Interviewer: The target is a peptidylprolyl isomerase from Solanum, possibly just one domain, with this sequence: MSVMINNSILWVWNLNSVTEDEDIYTIFSRFEIVIFAQIIRDLETWDSHCYGFIEFEDNEACELAYFNMYNAIIDDRRIHVSFSHETILNIQQDNNQHE

The starting binder is this nanobody: QVQLVESGGGSVQAGGSLRLSCAASGQTSSIKMMGWFRQAPGKEREGVAALSTGFPYAYYADSVKGRFTVSLDNAKNTVYLQMNSLKPEDTALYYCAAMVGSGSAYRQNIKNIYWGQGTQVTVSA

The two are predicted to dock like this:
Amino acid sequence: MSVMINNSILWVWNLNSVTEDEDIYTIFSRFEIVIFAQIIRDLETWDSHCYGFIEFEDNEACELAYFNMYNAIIDDRRIHVSFSHETILNIQQDNNQHE
Amino acid sequence: QVQLVESGGGSVQAGGSLRLSCAASGQTSSIKMMGWFRQAPGKEREGVAALSTGFPYAYYADSVKGRFTVSLDNAKNTVYLQMNSLKPEDTALYYCAAMVGSGSAYRQNIKNIYWGQGTQVTVSA
């Protein structure tokens, strides 16, 4: 598959500001192999933007993690999980080409 | 409770390179993020580059992307800034910073950032 199909990234948002990279890594590793997890922070203040991303070993692991963590609660907040925007666009483009 | 010591500053011609180092000591197991800020005369301090200690995903200011590389040696609690293709506008006092704990037990200390004394970088035209 092309570089555009490296769809092993899950976005997580609506996080509590106290949730850290290590927490996300540990929680999601219960289901599938995590390559890395990162909370996005402000470069000037280092405050959490309350969202981040997780890279899994492959697309299948990412999909399983999505379903396992759908509507999960972390640090008293119901999080949202999303597939990357590029994953959705690539699937739509590939389907159009097959037609 | 964390002490930071910078080194590697100096004077260089435009287009040159410098490597800054910052060693952390004290209660270093509590450090969650390390990075670099800079302040030019008459300007506000700005973030340059940073890394979390758990996962080495780097943050960069737009003005330094592609020219500077931040890296971290967790075993030595030392953060580095490789500065290539230096420009006169990179002239500034460069500060190392470390952030300690941002979990719920440390909520009132989320801005507990320790600073080094700074190291001067001067880039001549």

Where do they meet?

Designer: The site spans the target's helical Glu22 and Tyr25, a strand including Phe36 and Gln38, and loop residues such as Glu20, Arg41 and Trp46. The binder's CDR2 lies against the strand, while its Met33, Phe37, Ala50, Ala97, Met99 and Ile113 surround Trp46. Numbering runs sequentially along each chain, not by an antibody scheme. None of these binders has been made or tested; structures and outcomes alike are computed.

Interviewer: The first trial gives the binder Tyr57Phe in CDR2 and Lys111Arg in CDR3. What happens?

Designer: Predicted affinity falls sharply. Originally, Tyr57 rests against the target's Gln38 and Lys111 forms a salt bridge with its Asp47. Both mutations are conservative, yet the variant has no reliable pose, so contacts cannot explain the result.

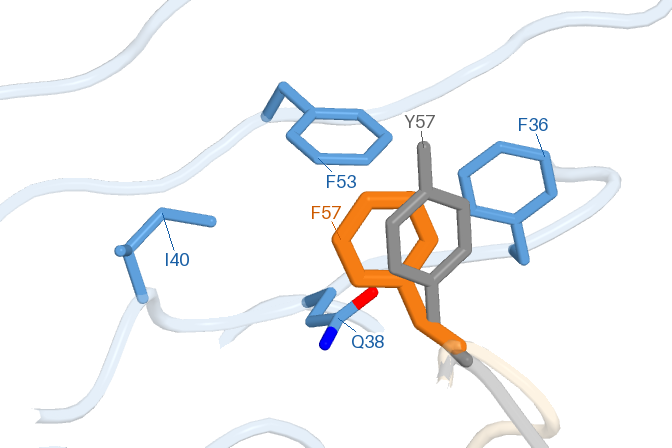
Tyr57Phe superimposed near the target's Phe36 and Gln38, with the old side chain gray, the new orange and target residues blue. Dashes in these pictures mark polar contacts in a single prediction; some don't hold up in repeat predictions, and the text doesn't count them.

Interviewer: What about Tyr57Arg with Ser102Thr in CDR3?

Designer: A large predicted loss, with no dependable pose. Arginine trades the ring against Gln38 for a flexible, charged chain, and threonine adds a branch where the binder's backbone hydrogen bonds to the target's Glu20. Either could be responsible.

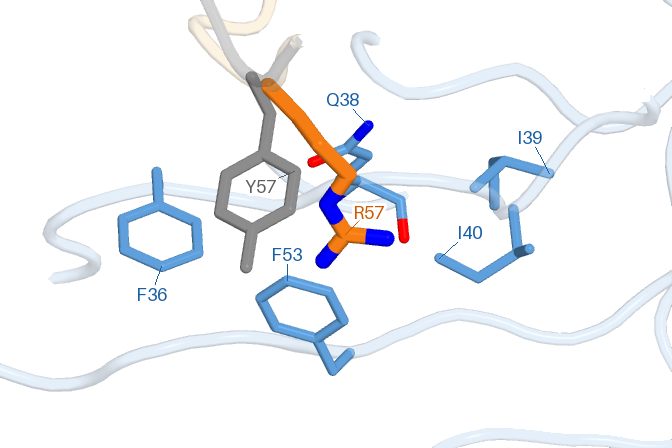
Tyr57Arg superimposed near the target's Phe36, Gln38 and Ile40.

Interviewer: And Ala97Val with Ser102Pro, both in CDR3?

Designer: Predicted affinity drops steeply, and the placement is uncertain. Valine may crowd the target's Trp46, which Ala97 touches. Proline has no backbone NH, so it may forfeit the hydrogen bond to Glu20.

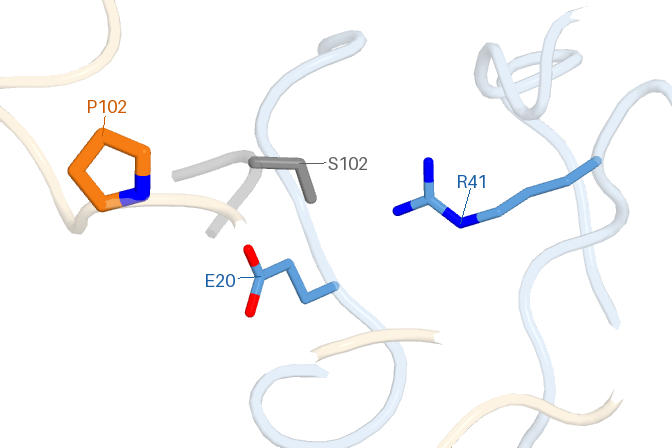
Ser102Pro superimposed near the target's Glu20 and Arg41.

Interviewer: How does Gly54Leu in CDR2 fare with Lys111Arg?

Designer: It brings a predicted gain and becomes the best design so far. Gly54 has no steady contact, whereas leucine reaches the target's Asp21 and Glu22. Arg111 keeps the Asp47 salt bridge and adds a hydrogen bond to Thr45's backbone, as its broad guanidinium group allows. The binder's Phe55 also picks up Ile35 and Ala37, and Tyr57 picks up Ile40. A closer fit seems likely, though neither mutation can take sole credit.

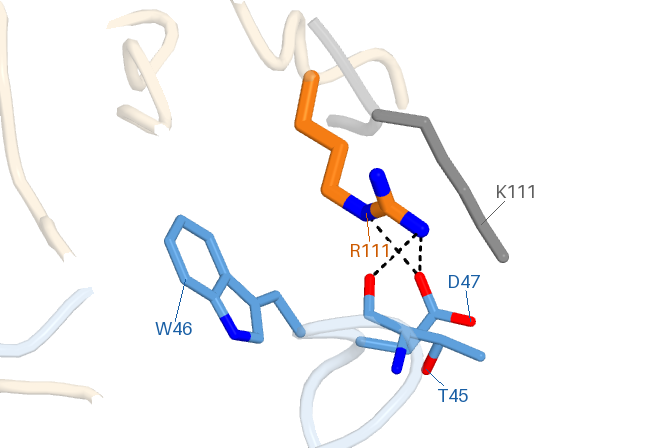
Lys111Arg superimposed near the target's Thr45, Trp46 and Asp47.

Interviewer: On that design, what do Tyr57Phe and Ala58Thr do?

Designer: They cause a large predicted loss, leaving no trustworthy pose. In the best design so far, Tyr57 nestles among the target's Phe36, Gln38, Ile40 and Phe53, while Ala58 has no steady contact. The missing hydroxyl is a suspect, but it has not been removed on its own.

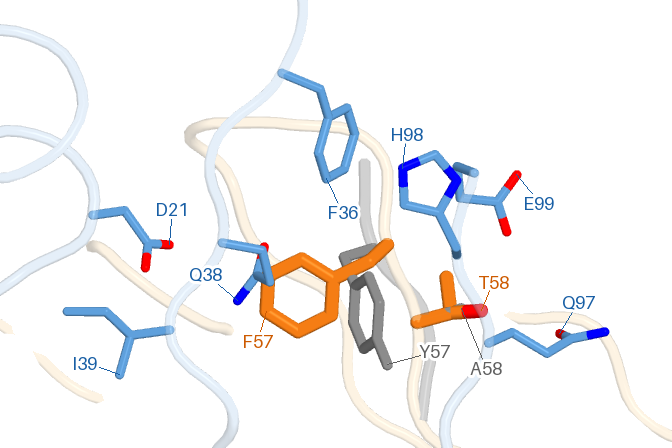
Tyr57Phe and Ala58Thr superimposed near the target's Phe36, Gln38 and Ile39.

Interviewer: Staying in CDR2, Ala58Leu and Tyr59Leu?

Designer: Predicted affinity falls a long way. Tyr59 hydrogen bonds to the target's Gln38 and the backbone of Ile39 and Arg41. Leucine's side chain cannot, and touches Ile40 and Leu43 instead, while position 58 still makes no steady contact. The pose shifts, and the binder loses Ser52's bond to Gln38, Met99's contact with Arg41 and Arg107's salt bridge to Asp23. Tyr59 may be an anchor.

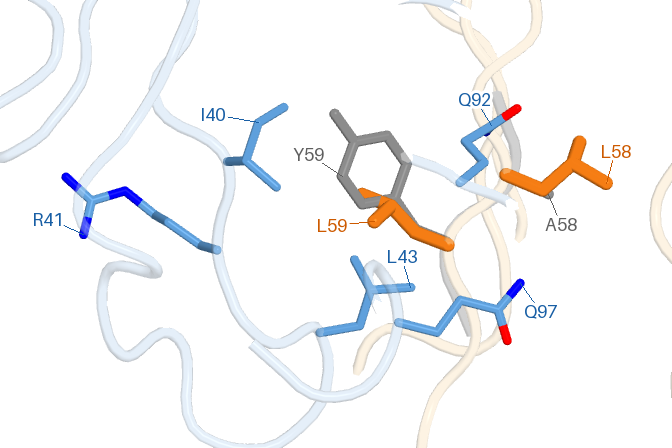
Tyr59Leu and Ala58Leu superimposed near the target's Ile40, Arg41 and Leu43.

Interviewer: What follows from Gly35Leu in CDR1 and Phe55Ser in CDR2?

Designer: A heavy predicted loss, without a credible pose. Serine is too small and polar to replace Phe55 across the target's Tyr25, Ile35, Phe36 and Ala37. Gly35 only grazes Trp46, but there may be no room for leucine.

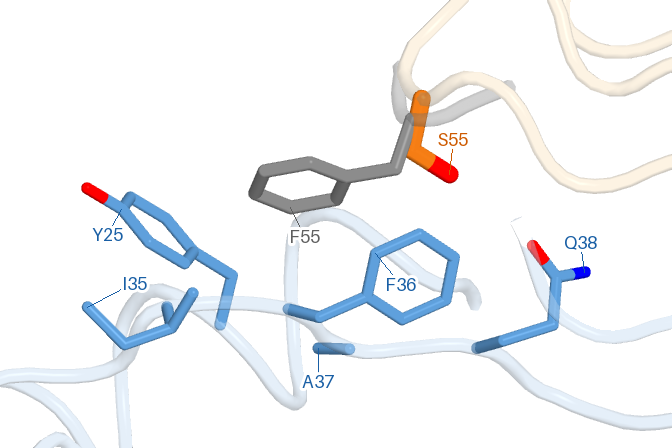
Phe55Ser superimposed near the target's Tyr25, Ile35 and Phe36.

Interviewer: And Ala50Pro with Phe55Leu, both in CDR2?

Designer: Predicted affinity plunges, and no convincing pose emerges. Leucine stays hydrophobic but lacks the flat face that Phe55 offers Tyr25 and Phe36. Proline might also distort the binder's backbone where Ala50 meets Trp46.

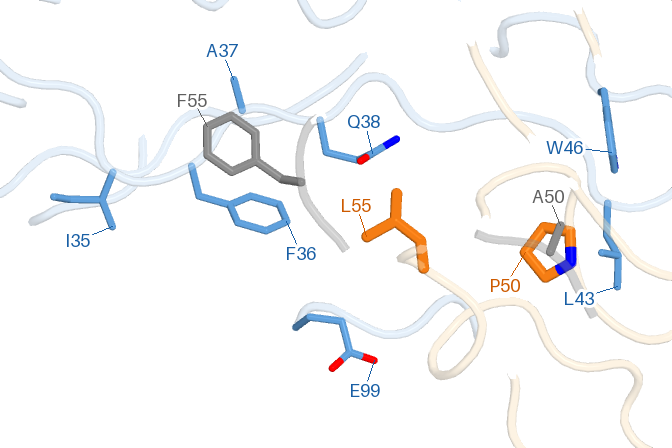
Phe55Leu and Ala50Pro superimposed near the target's Phe36 and Trp46.

Interviewer: What about Phe55Met with Arg107Ile in CDR3?

Designer: The predicted loss is large, and the pose unresolved. Flexible methionine may cover the Tyr25 patch less well than a ring. Isoleucine also cannot form Arg107's salt bridges to the target's Asp23 and Asp75, so the blame could lie with either.

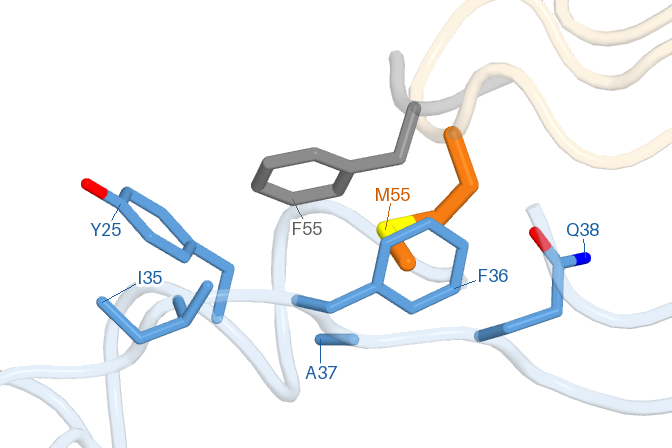
Phe55Met superimposed near the target's Tyr25, Phe36 and Ala37.

Interviewer: How do Ala50Asp and Ser52Gly in CDR2 turn out?

Designer: Predicted affinity falls drastically, with no settled placement. Aspartate puts a charge where alanine touches Trp46, and burying a charge is usually costly. Glycine removes the hydroxyl of Ser52, a hydrogen-bond partner of Gln38.

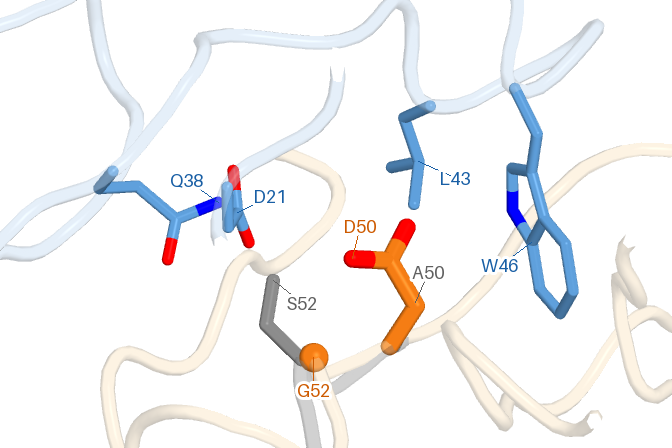
Ala50Asp and Ser52Gly superimposed near the target's Gln38 and Trp46.

Interviewer: Next, Met33Tyr in CDR1 with Tyr57His?

Designer: That is a severe predicted loss, and the pose is unreliable. Rigid tyrosine may not fit against Trp46 as methionine does. Histidine is smaller and more polar than Tyr57, perhaps a poor match for the target's Phe36, Ile40 and Phe53.

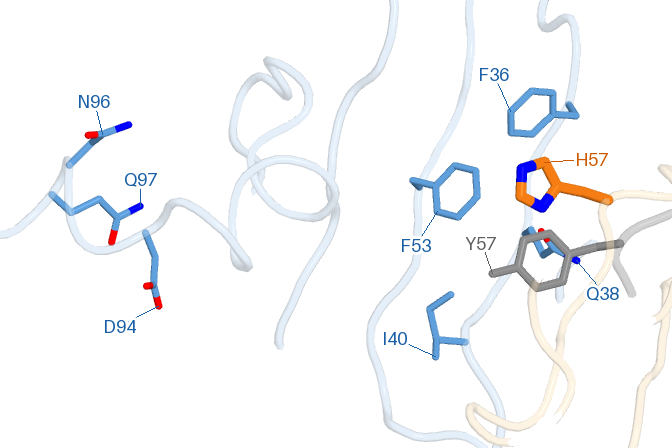
Tyr57His near the target's Phe36, Ile40 and Phe53.

Interviewer: And Gly35Ile with Asn109Tyr in CDR3?

Designer: Predicted affinity falls. Asn109 hydrogen bonds to the target's Ser17 and touches Val18, but Tyr109 lies on Phe36 and Ala37, bonding to the latter's backbone. Ile35 loses even glycine's faint touch on Trp46. The binder sits differently, so the new contacts reflect another arrangement rather than additions to the old one.

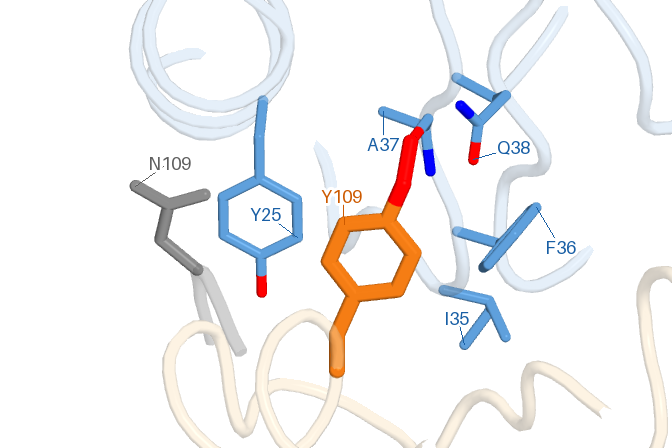
Asn109Tyr superimposed near the target's Phe36 and Ala37.

Interviewer: What comes of Met99Arg and Gly101Val in CDR3?

Designer: Predicted affinity rises, and this is now the best design so far. Arg99 keeps methionine's contacts with the target's Arg41 and Trp46 and adds a salt bridge to Glu20, which may outweigh the positive charge of Arg41 nearby. Val101, like glycine, only brushes Glu20. The binder's Arg111 gives up its bonds to Thr45 and Asp47 for Val18's backbone and a Glu20 salt bridge, while Asn109 leaves Val18. Charge pairing at Glu20 plausibly helps, though the mutations are not separated.

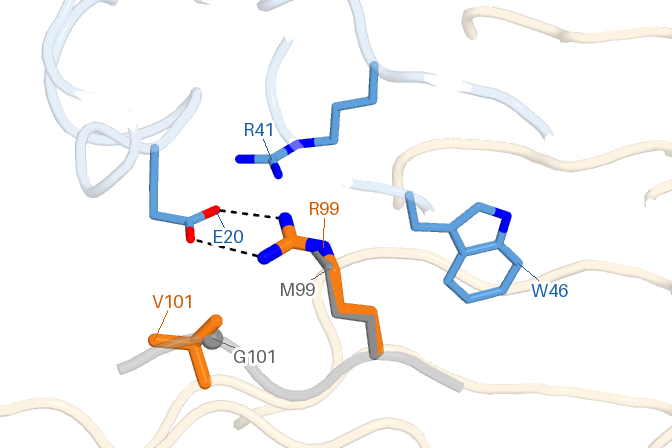
Met99Arg and Gly101Val near the target's Glu20, Arg41 and Trp46.

Interviewer: From there, Gly35Leu with Pro56Lys in CDR2?

Designer: A large predicted loss, with no firm pose. Gly35 only skims Trp46, and Pro56 the target's Phe36. Every variant enlarging position 35 has lost predicted affinity, which suggests crowding, but each carries a second mutation.

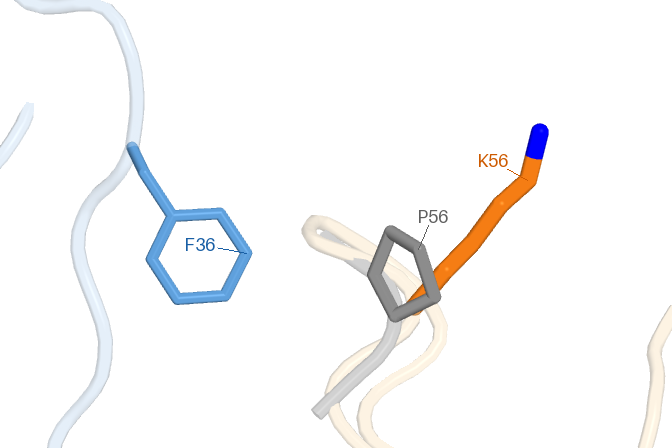
Pro56Lys superimposed near the target's Phe36.

Interviewer: What about Tyr57Phe with Asn109Arg?

Designer: Predicted affinity is about unchanged, so neither is kept. Phe57 retains Gln38, Ile40 and Phe53, exchanging Phe36 for the target's His98. Position 109, by now without steady contacts, gains a salt bridge to Asp23 and a bond to Val18's backbone. The binder's Val101 settles against Glu20 and Tyr106 bonds to Asp76. These extra contacts bring no net benefit.

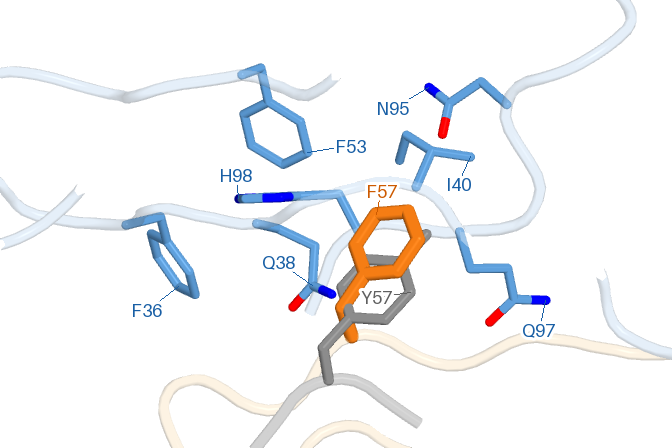
Tyr57Phe near the target's Gln38, Phe53 and His98.

Interviewer: And Tyr57Phe with Ile110Val in CDR3?

Designer: No real predicted change, and the best design so far stands. Phe57 keeps tyrosine's packing partners, and neither residue at 110 steadily touches the target, though Arg111 loses its bonds to Val18 and Glu20. The hydroxyl at 57 looks dispensable here, so it cannot simply explain the earlier losses with Tyr57Phe. The background or partner mutation may matter.

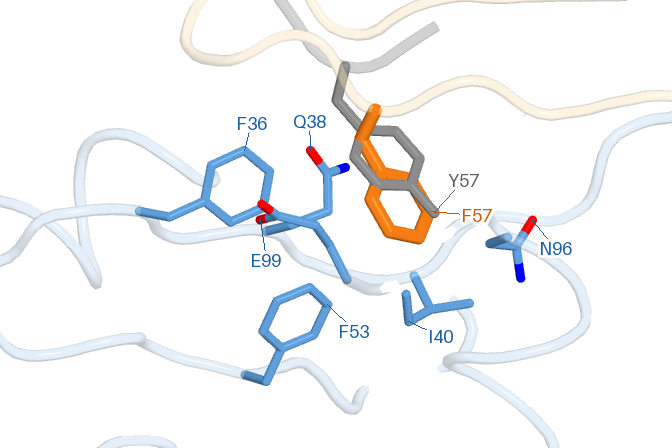
Tyr57Phe near the target's Phe36, Gln38, Ile40 and Phe53.

Interviewer: How do Pro56Gly and Ala58Thr fare?

Designer: They yield a predicted gain and join the best design so far. Pro56's faint contact with Phe36 disappears, and neither new residue steadily touches the target, so contacts do not explain it. Glycine might let CDR2 relax, or threonine might support its strand.

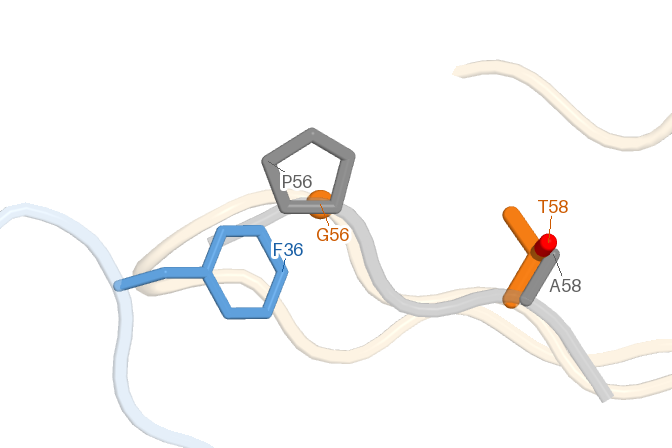
Ala58Thr and Pro56Gly near the target's Phe36.

Interviewer: On that design, Phe55Leu with Tyr59Lys?

Designer: Predicted affinity drops sharply. Leu55 holds only the target's Ala37, losing Tyr25, Ile35 and Phe36. Lys59 touches Leu43 and makes none of tyrosine's hydrogen bonds. The binder's Ser52, Leu54 and Tyr57 also lose Gln38, Asp21 and Ile40 respectively, suggesting that CDR2 loosens as a unit.

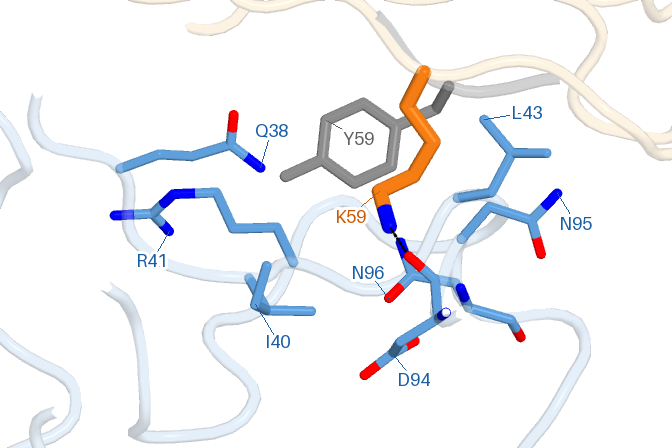
Tyr59Lys near the target's Gln38, Arg41 and Leu43.

Interviewer: And Leu54Tyr with Arg99Ser?

Designer: The predicted loss is large. Tyr54 keeps the target's Glu22 but swaps Asp21 for Tyr25. Ser99 still touches Trp46, but loses Arg41 and the Glu20 salt bridge. The contacts of Ser52 with Gln38, Phe55 with Ile35 and Tyr57 with Ile40 also vanish. The bulkier ring may displace CDR2, and serine seems too short for arginine's job.

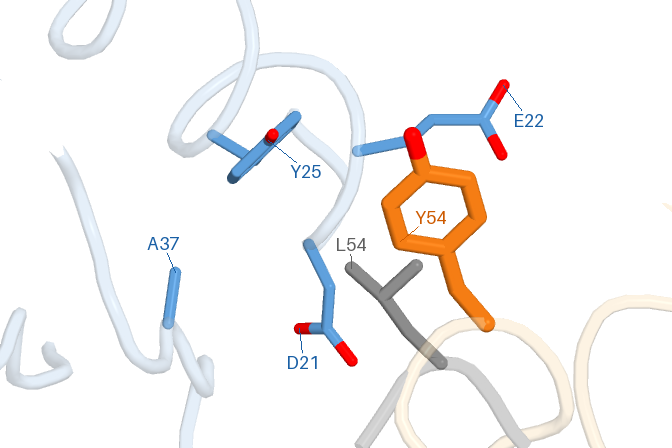
Leu54Tyr near the target's Asp21, Glu22 and Tyr25.

Interviewer: Which design is best overall?

Designer: The one carrying Gly54Leu, Pro56Gly, Ala58Thr, Met99Arg, Gly101Val and Lys111Arg. It shows a large predicted gain over the start, with a confidently modelled interface. Its sequence is: QVQLVESGGGSVQAGGSLRLSCAASGQTSSIKMMGWFRQAPGKEREGVAALSTLFGYTYYADSVKGRFTVSLDNAKNTVYLQMNSLKPEDTALYYCAARVVSGSAYRQNIRNIYWGQGTQVTVSA

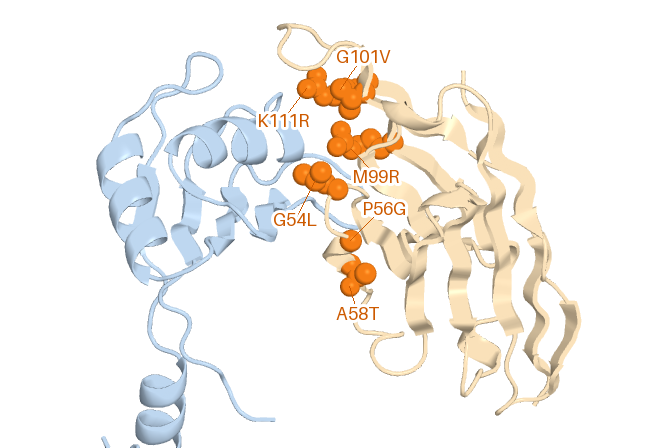
The final complex, with the target pale blue, the binder pale orange and side chains differing from the start as orange spheres.

Interviewer: So what does this target want from a binder?

Designer: The predictions favor aromatic residues in CDR2: Phe55 over the target's Tyr25 and Phe36, tyrosine or, in some backgrounds, phenylalanine at 57 against Ile40 and Phe53, and Tyr59 hydrogen bonding along Gln38, Ile39 and Arg41. The binder's Ser52 supports Gln38, and its Leu54 covers Asp21 and Glu22.

The target's Trp46 is best met by nonpolar residues, the binder's Met33, Phe37, Ala50, Ala97 and Ile113. Its acidic residues suit long positive side chains, with Arg99 and Arg111 at Glu20 and Lys32 at Glu22.

Since the mutations come in pairs, the warnings are inferences. The predictions argue against removing the rings at 55 and 59, putting charged or small polar residues at 57, shortening 99, or adding bulk or charge at 33, 35, 50 and 97 around Trp46.